# Designing a minibinder for high-potential iron-sulfur protein

The target is the high-potential iron-sulfur protein of Allochromatium vinosum.

Target sequence: SAPANAVAADDATAIALKYNQDATKSERVAAARPGLPPEEQHCANCQFMQADAAGATDEWKGCQLFPGKLINVNGWCASWTLKAG

Starting binder sequence: SSEAAEEILRRIAEGLPPEQREIFEEVIEVHEDPEKREEFLEEHPDNPFADAFVRIVDAVMEYAEES

In silico complex, binder last:
Amino acid sequence: SAPANAVAADDATAIALKYNQDATKSERVAAARPGLPPEEQHCANCQFMQADAAGATDEWKGCQLFPGKLINVNGWCASWTLKAG
Amino acid sequence: SSEAAEEILRRIAEGLPPEQREIFEEVIEVHEDPEKREEFLEEHPDNPFADAFVRIVDAVMEYAEES
């Protein structure tokens, strides 16, 4: 189950950025963000994902846009940005 | 509301490293001026943070107008 500090569905930032912990339920196809086909876009390959956040697990990582909270690596939001490098 | 946007943007800024926070704050400052926003993007054509921050601020402001 989700950790206690997982981004909640009613989090104002999550709503504003259209975050969904399950990218297959997100608006990623309509958003057509550049860098990868939409079906390959998720937090795991996002520039803002932080692997070393407090409480992180294989499934739940930090995100610079949600300080102090965890996002699901299989999630997505409208600010998804292909990780450089 | 503008208050909702300000709170969201403040929380995001608090999570950014100082150099990125400075860029983010500039994007917020120029958001309301389309000409300055275009100049900012043209000055940073290959900077993924500049483009991403513009998109973040746009999303937050759009949400605030609708809420």

All structures and outcomes here are computed predictions, not laboratory measurements.

## 1. I56K

The binder's I56, on helix 4, rests against target F48, L65 and S79. Would the I56K mutant be a stronger or a weaker candidate for binding?

Far weaker, by prediction, so the starting design stays. The mutant cannot be placed reliably on the target. A long, charged lysine probably suits this largely nonpolar patch poorly.

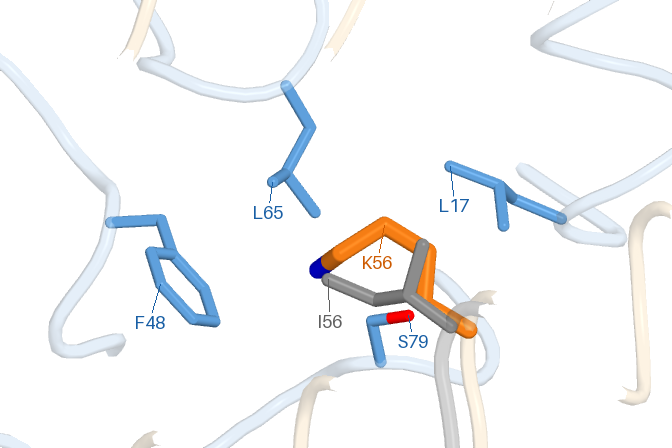
I56K, with the old side chain in gray, the new one in orange, and target L17, F48, L65 and S79 in blue. The close-ups each come from a single predicted structure, whose polar contacts are dashed; the discussion ignores those that don't recur across predictions.

## 2. R11K+F53P

Binder R11, on helix 1, grazes target P67, while binder F53, on helix 4, leans on target F48. Should R11K+F53P go into affinity maturation?

No, the pair is predicted to undermine binding severely. K11 still grazes target P67, but P53 has no lasting contact, and other contacts rearrange. Proline may distort the helix as well as removing an aromatic contact, though this mutant does not separate the two substitutions.

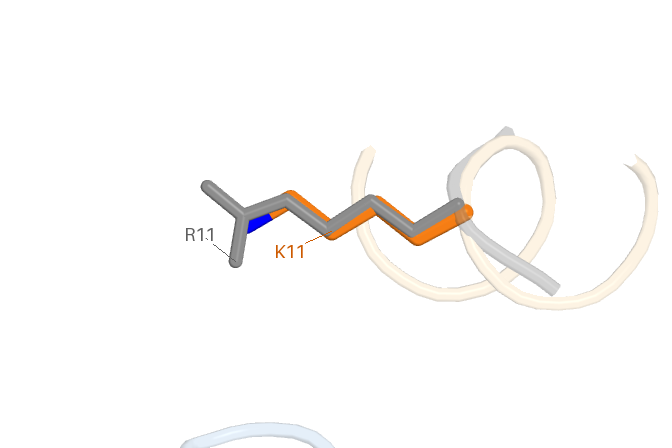
R11K, with no target residue near enough to draw.

## 3. F49N

Binder F49, on helix 4, lies against target Q47 and F48. Does F49N improve complementarity at the interface?

Yes, modelled binding improves, making this the best design so far. N49 retains only the contact with target F48, and binder A52 parts from target T81. These losses do not explain the gain, although a small amide may sit more comfortably than a bulky ring beside the target's polar Q47.

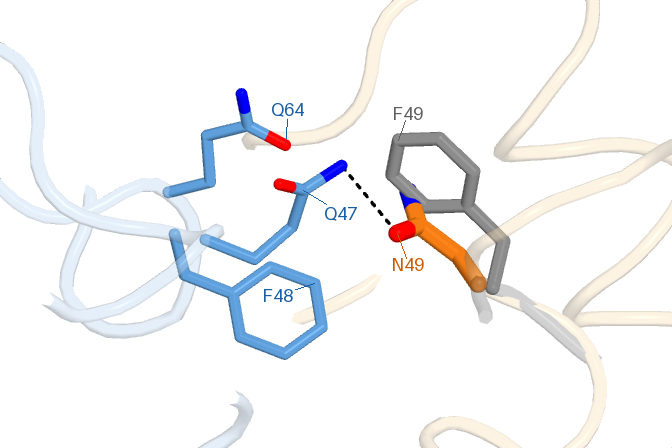
F49N beside target Q47, F48 and Q64.

## 4. A59L

Binder A59, on helix 4, only just reaches target A16 and L17. What is the impact of A59L on binding strength?

Predicted strength increases, and A59L is carried forward with F49N. L59 settles against target L17 and A78, and binder R55 gains a hydrogen bond to the backbone of that same A78. The larger nonpolar side chain probably fills space that alanine leaves empty.

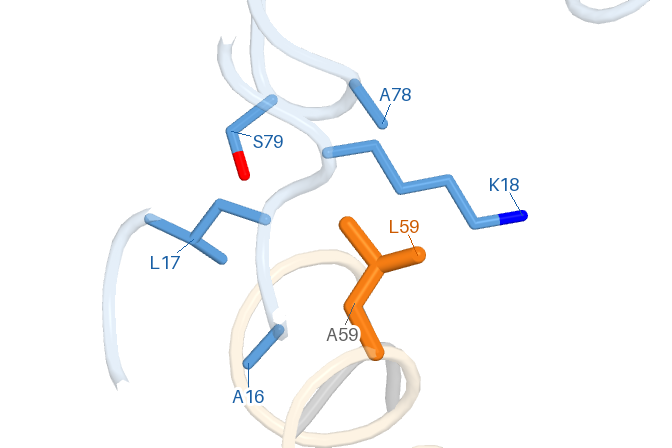
A59L among target A16, L17, K18, A78 and S79.

## 5. S67Q

S67, the binder's last residue, has no stable contact with the target. Is there any binding benefit from S67Q?

Neither benefit nor harm is predicted, so serine stays. Q67 is just as unengaged, which probably explains the result. A new hydrogen bond from the backbone of binder P48 to target Q47 brings no evident advantage.

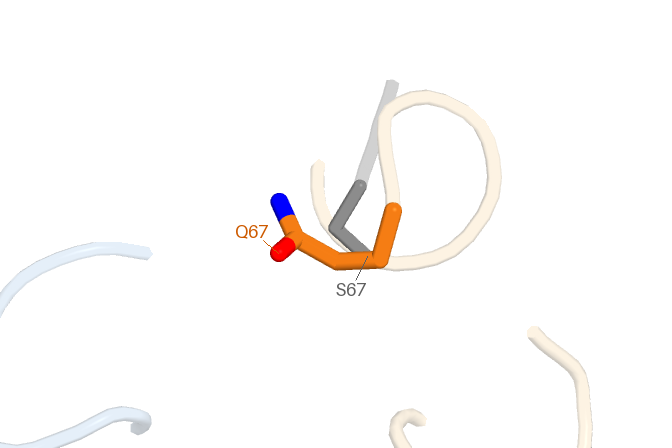
S67Q, with no target residue in drawing range.

## 6. R11E

Binder R11 brushes target P67. Would the charge-reversed R11E mutant be a stronger or a weaker candidate?

Neither; it is computed to be about equivalent and is not kept. E11 lightly touches target T13 and P67, suggesting a peripheral position where charge matters little.

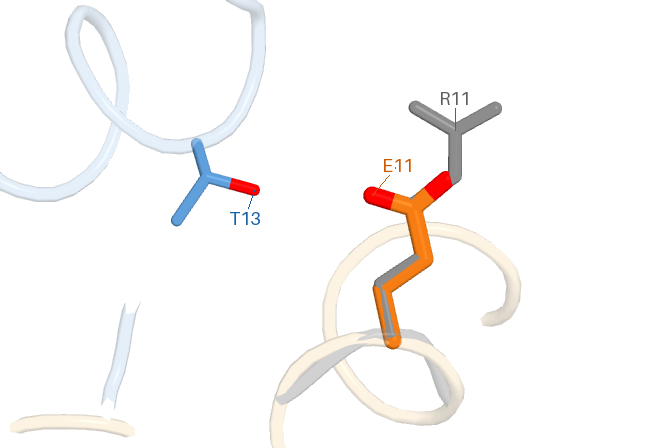
R11E near target T13.

## 7. E39R+P45A

Neither binder E39, on helix 3, nor binder P45, in a loop, steadily touches the target. Should E39R+P45A go into affinity maturation?

Yes, it gives a slight predicted boost, and both substitutions join the best design so far. Neither new residue engages the target, so contacts offer no explanation. Altered overall charge or loop flexibility might contribute, but neither substitution can be credited alone.

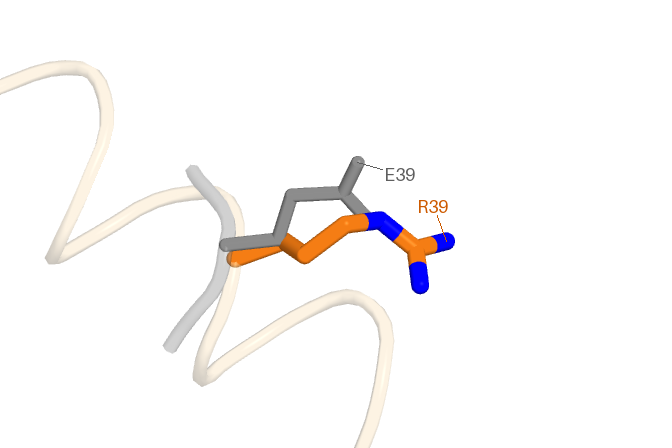
E39R, with no target residue close enough to show.

## 8. R11K+R39A

Binder R11 skims target P67, and the newly adopted R39 has no regular target partner. Does R11K+R39A improve complementarity?

No, predicted binding is essentially unchanged, and the pair is set aside. Both positions keep their marginal roles, while binder N49 gains a hydrogen bond to target Q47. Arginine at position 39 appears dispensable, at least alongside K11.

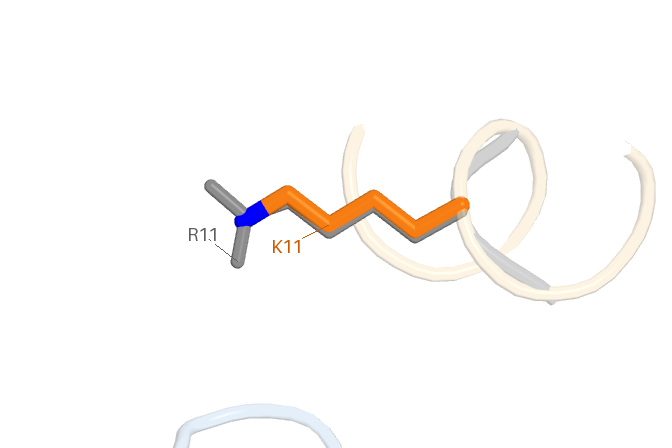
R11K, with no target residue near enough to appear.

## 9. E38R

Binder E38, on helix 3, makes no persistent target contact. How does E38R affect binding strength?

Computed strength is about the same, so glutamate stays. R38 also remains unengaged, the likely reason. Elsewhere, binder N49 trades its contact with target F48 for a hydrogen bond to target Q47, and binder L59 reaches target S79.

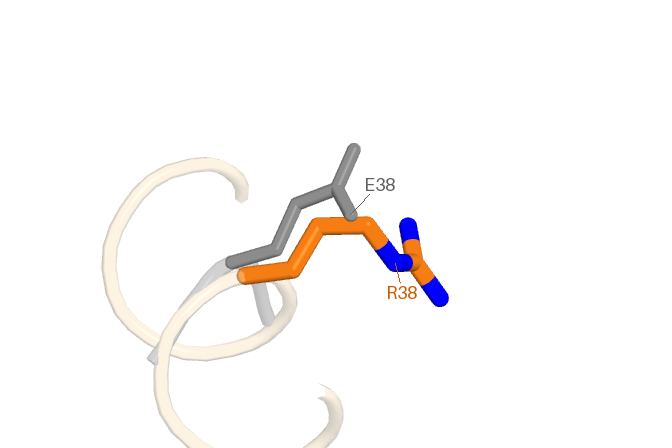
E38R, with no target residue close enough to draw.

## 10. R11K+L16F

Binder R11 and the binder's loop residue L16 make glancing contact with target P67 and Q64, respectively. Is there any benefit from R11K+L16F?

None is predicted, nor any harm, and the pair is not kept. K11 behaves like the arginine, while F16 nestles against target F48, Q64 and L65. The added contacts might suggest a gain and leave the tie unexplained.

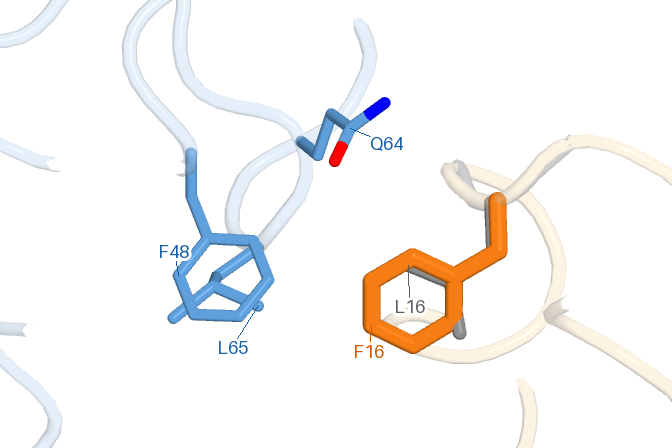
L16F beside target F48, Q64 and L65.

## 11. P17Y+V60F

The binder's loop residue P17 grazes target Q64, and binder V60, on helix 4, brushes target A16 and L17. Would P17Y+V60F make a stronger or a weaker candidate?

A much weaker one is predicted, and it is dropped. Y17 finds no steady partner, while F60 presses against target T13, A16 and L17. Among other shifts, binder I12 moves from target T13 to L65, and binder N49 loses target F48. The new ring at 60 may crowd the interface, or losing proline may loosen the loop.

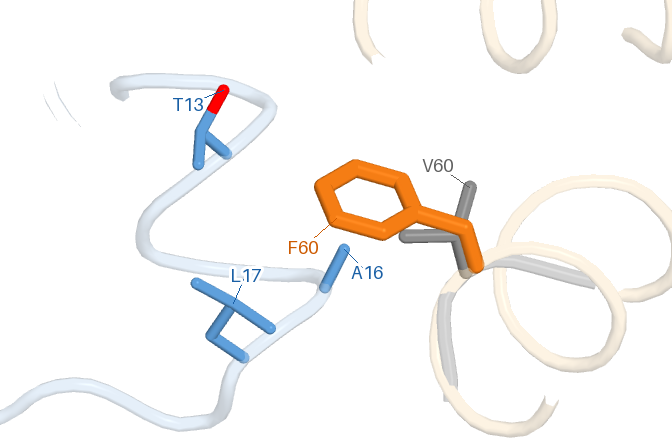
V60F with target T13, A16 and L17.

## 12. I56R+L59N

On the binder's helix 4, I56 now contacts target L65 and S79, and L59 contacts target L17 and A78. Does I56R+L59N belong in affinity maturation?

No, binding is expected to suffer greatly, and no dependable bound arrangement emerges. Placing charged and polar groups at two central nonpolar contacts is probably costly. This echoes I56K, though each substitution's share is unknown.

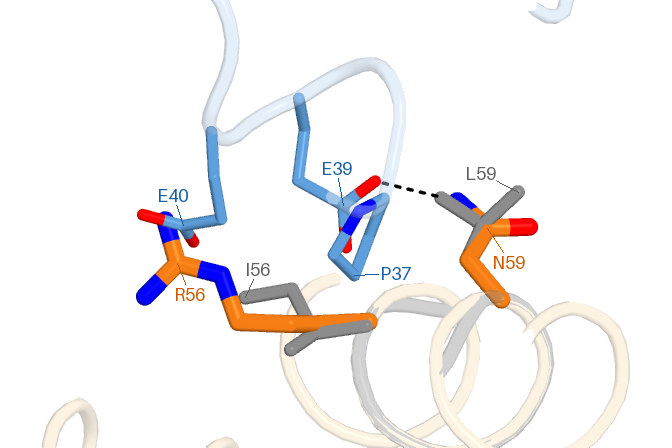
I56R+L59N, with the old binder laid onto the new pose and target P37, E39 and E40 drawn.

## 13. S2R+E29R

Binder S2, on helix 1, and binder E29, on helix 2, both lack stable target contacts. Does S2R+E29R improve complementarity?

No, modelled binding worsens, and the pair is discarded. Neither arginine engages the target, and binder N49 gains a hydrogen bond to target Q47. The contacts do not account for the decline.

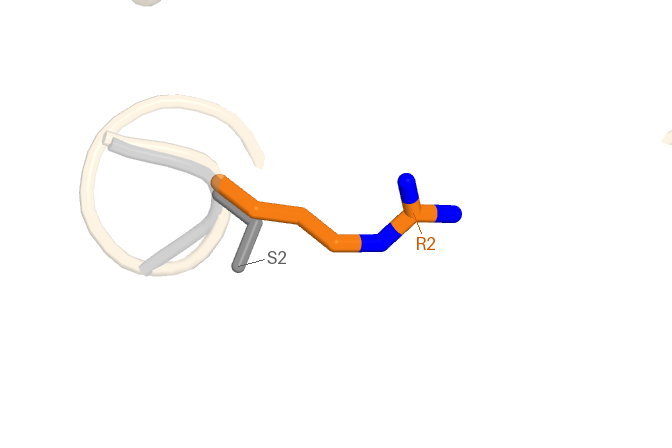
S2R, with no target residue within drawing range.

## 14. R11K+E29R

Binder R11 just reaches target P67, while binder E29 has no regular target partner. What does R11K+E29R do to binding strength?

Predicted strength hardly moves, so the best design so far stands. K11 keeps the light contact and R29 stays unengaged, while binder P48 and N49 both pick up target Q47. Tolerance of E29R here casts suspicion on S2R in the previous mutant, without isolating it.

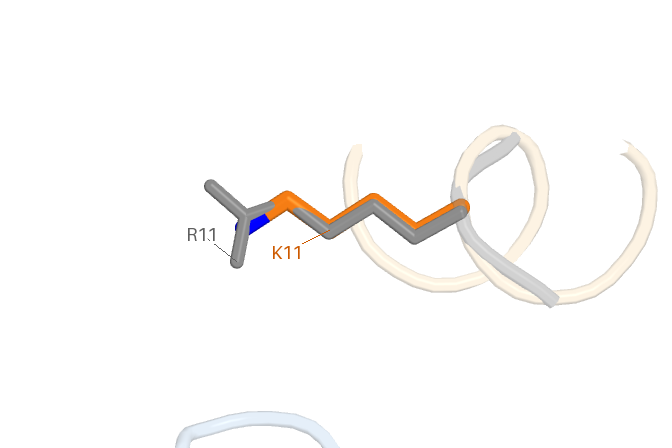
R11K, with no target residue close enough to include.

## 15. Y63F

Binder Y63, on helix 4, lies across target I15 and A16. Is there any binding benefit from Y63F?

The prediction shows no benefit and no harm, so tyrosine stays. F63 keeps both contacts, suggesting that the ring matters more than its hydroxyl.

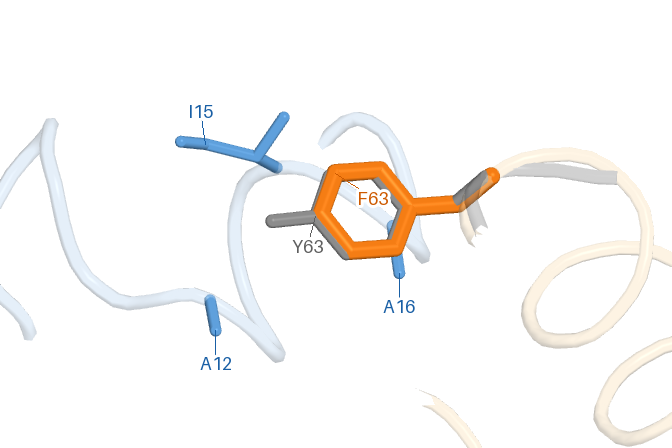
Y63F beside target A12, I15 and A16.

## 16. I56S

Binder I56 sits against target L65 and S79. Would I56S make a stronger or a weaker candidate?

Neither; predicted binding is comparable, and isoleucine stays. S56 forms a hydrogen bond to target S79, and binder R55 gains one to the backbone of target A31. Binder L59 and Y63 also reach target K18 and A12, respectively. These gains may offset the lost packing, so lysine's trouble here probably lies in its length or charge rather than in polarity alone.

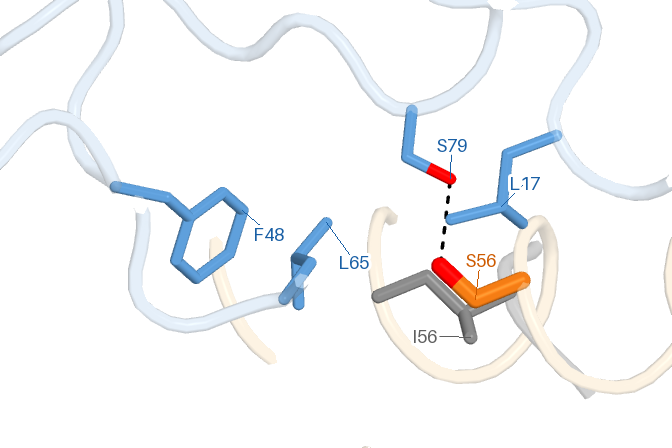
I56S among target L17, F48, L65 and S79.

## What does this target want from a binder?

The best design overall carries E39R+P45A+F49N+A59L and is predicted to bind far better than the starting design, through a confidently modelled interface.

Final binder sequence: SSEAAEEILRRIAEGLPPEQREIFEEVIEVHEDPEKRERFLEEHADNPNADAFVRIVDLVMEYAEES

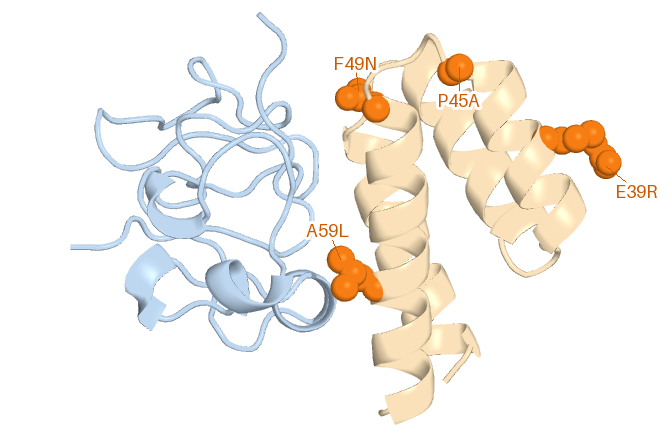
The final complex, with the target in pale blue, the binder in pale orange and the substituted side chains as orange spheres.

The predictions favor a mostly nonpolar interface carried by the binder's helix 4. Binder N49, A52 and F53 gather around target F48, with A52 again touching target T81. Binder I56 meets target L65 and S79, L59 meets target L17 and A78, and Y63 covers target I15 and A16. Binder R55 bonds to the backbone of target A78 and lies against target R33 despite their like charges. From helix 1, binder I8 and I12 add packing around target T13.

The clearest predicted preferences in the binder are leucine over alanine at 59 and asparagine over phenylalanine at 49. Position 56 accepts isoleucine or a small hydrogen-bonding serine, and 63 accepts tyrosine or phenylalanine. The substitutions tried alone at 11, 38 and 67 make little difference.

The predictions argue against long, positively charged side chains at 56. They also disfavor proline at 53, asparagine at 59, arginine at 2, and aromatic rings at 17 and 60 together, though these warnings rest on double mutants. Extra contacts alone, as with binder F16, do not ensure better predicted binding.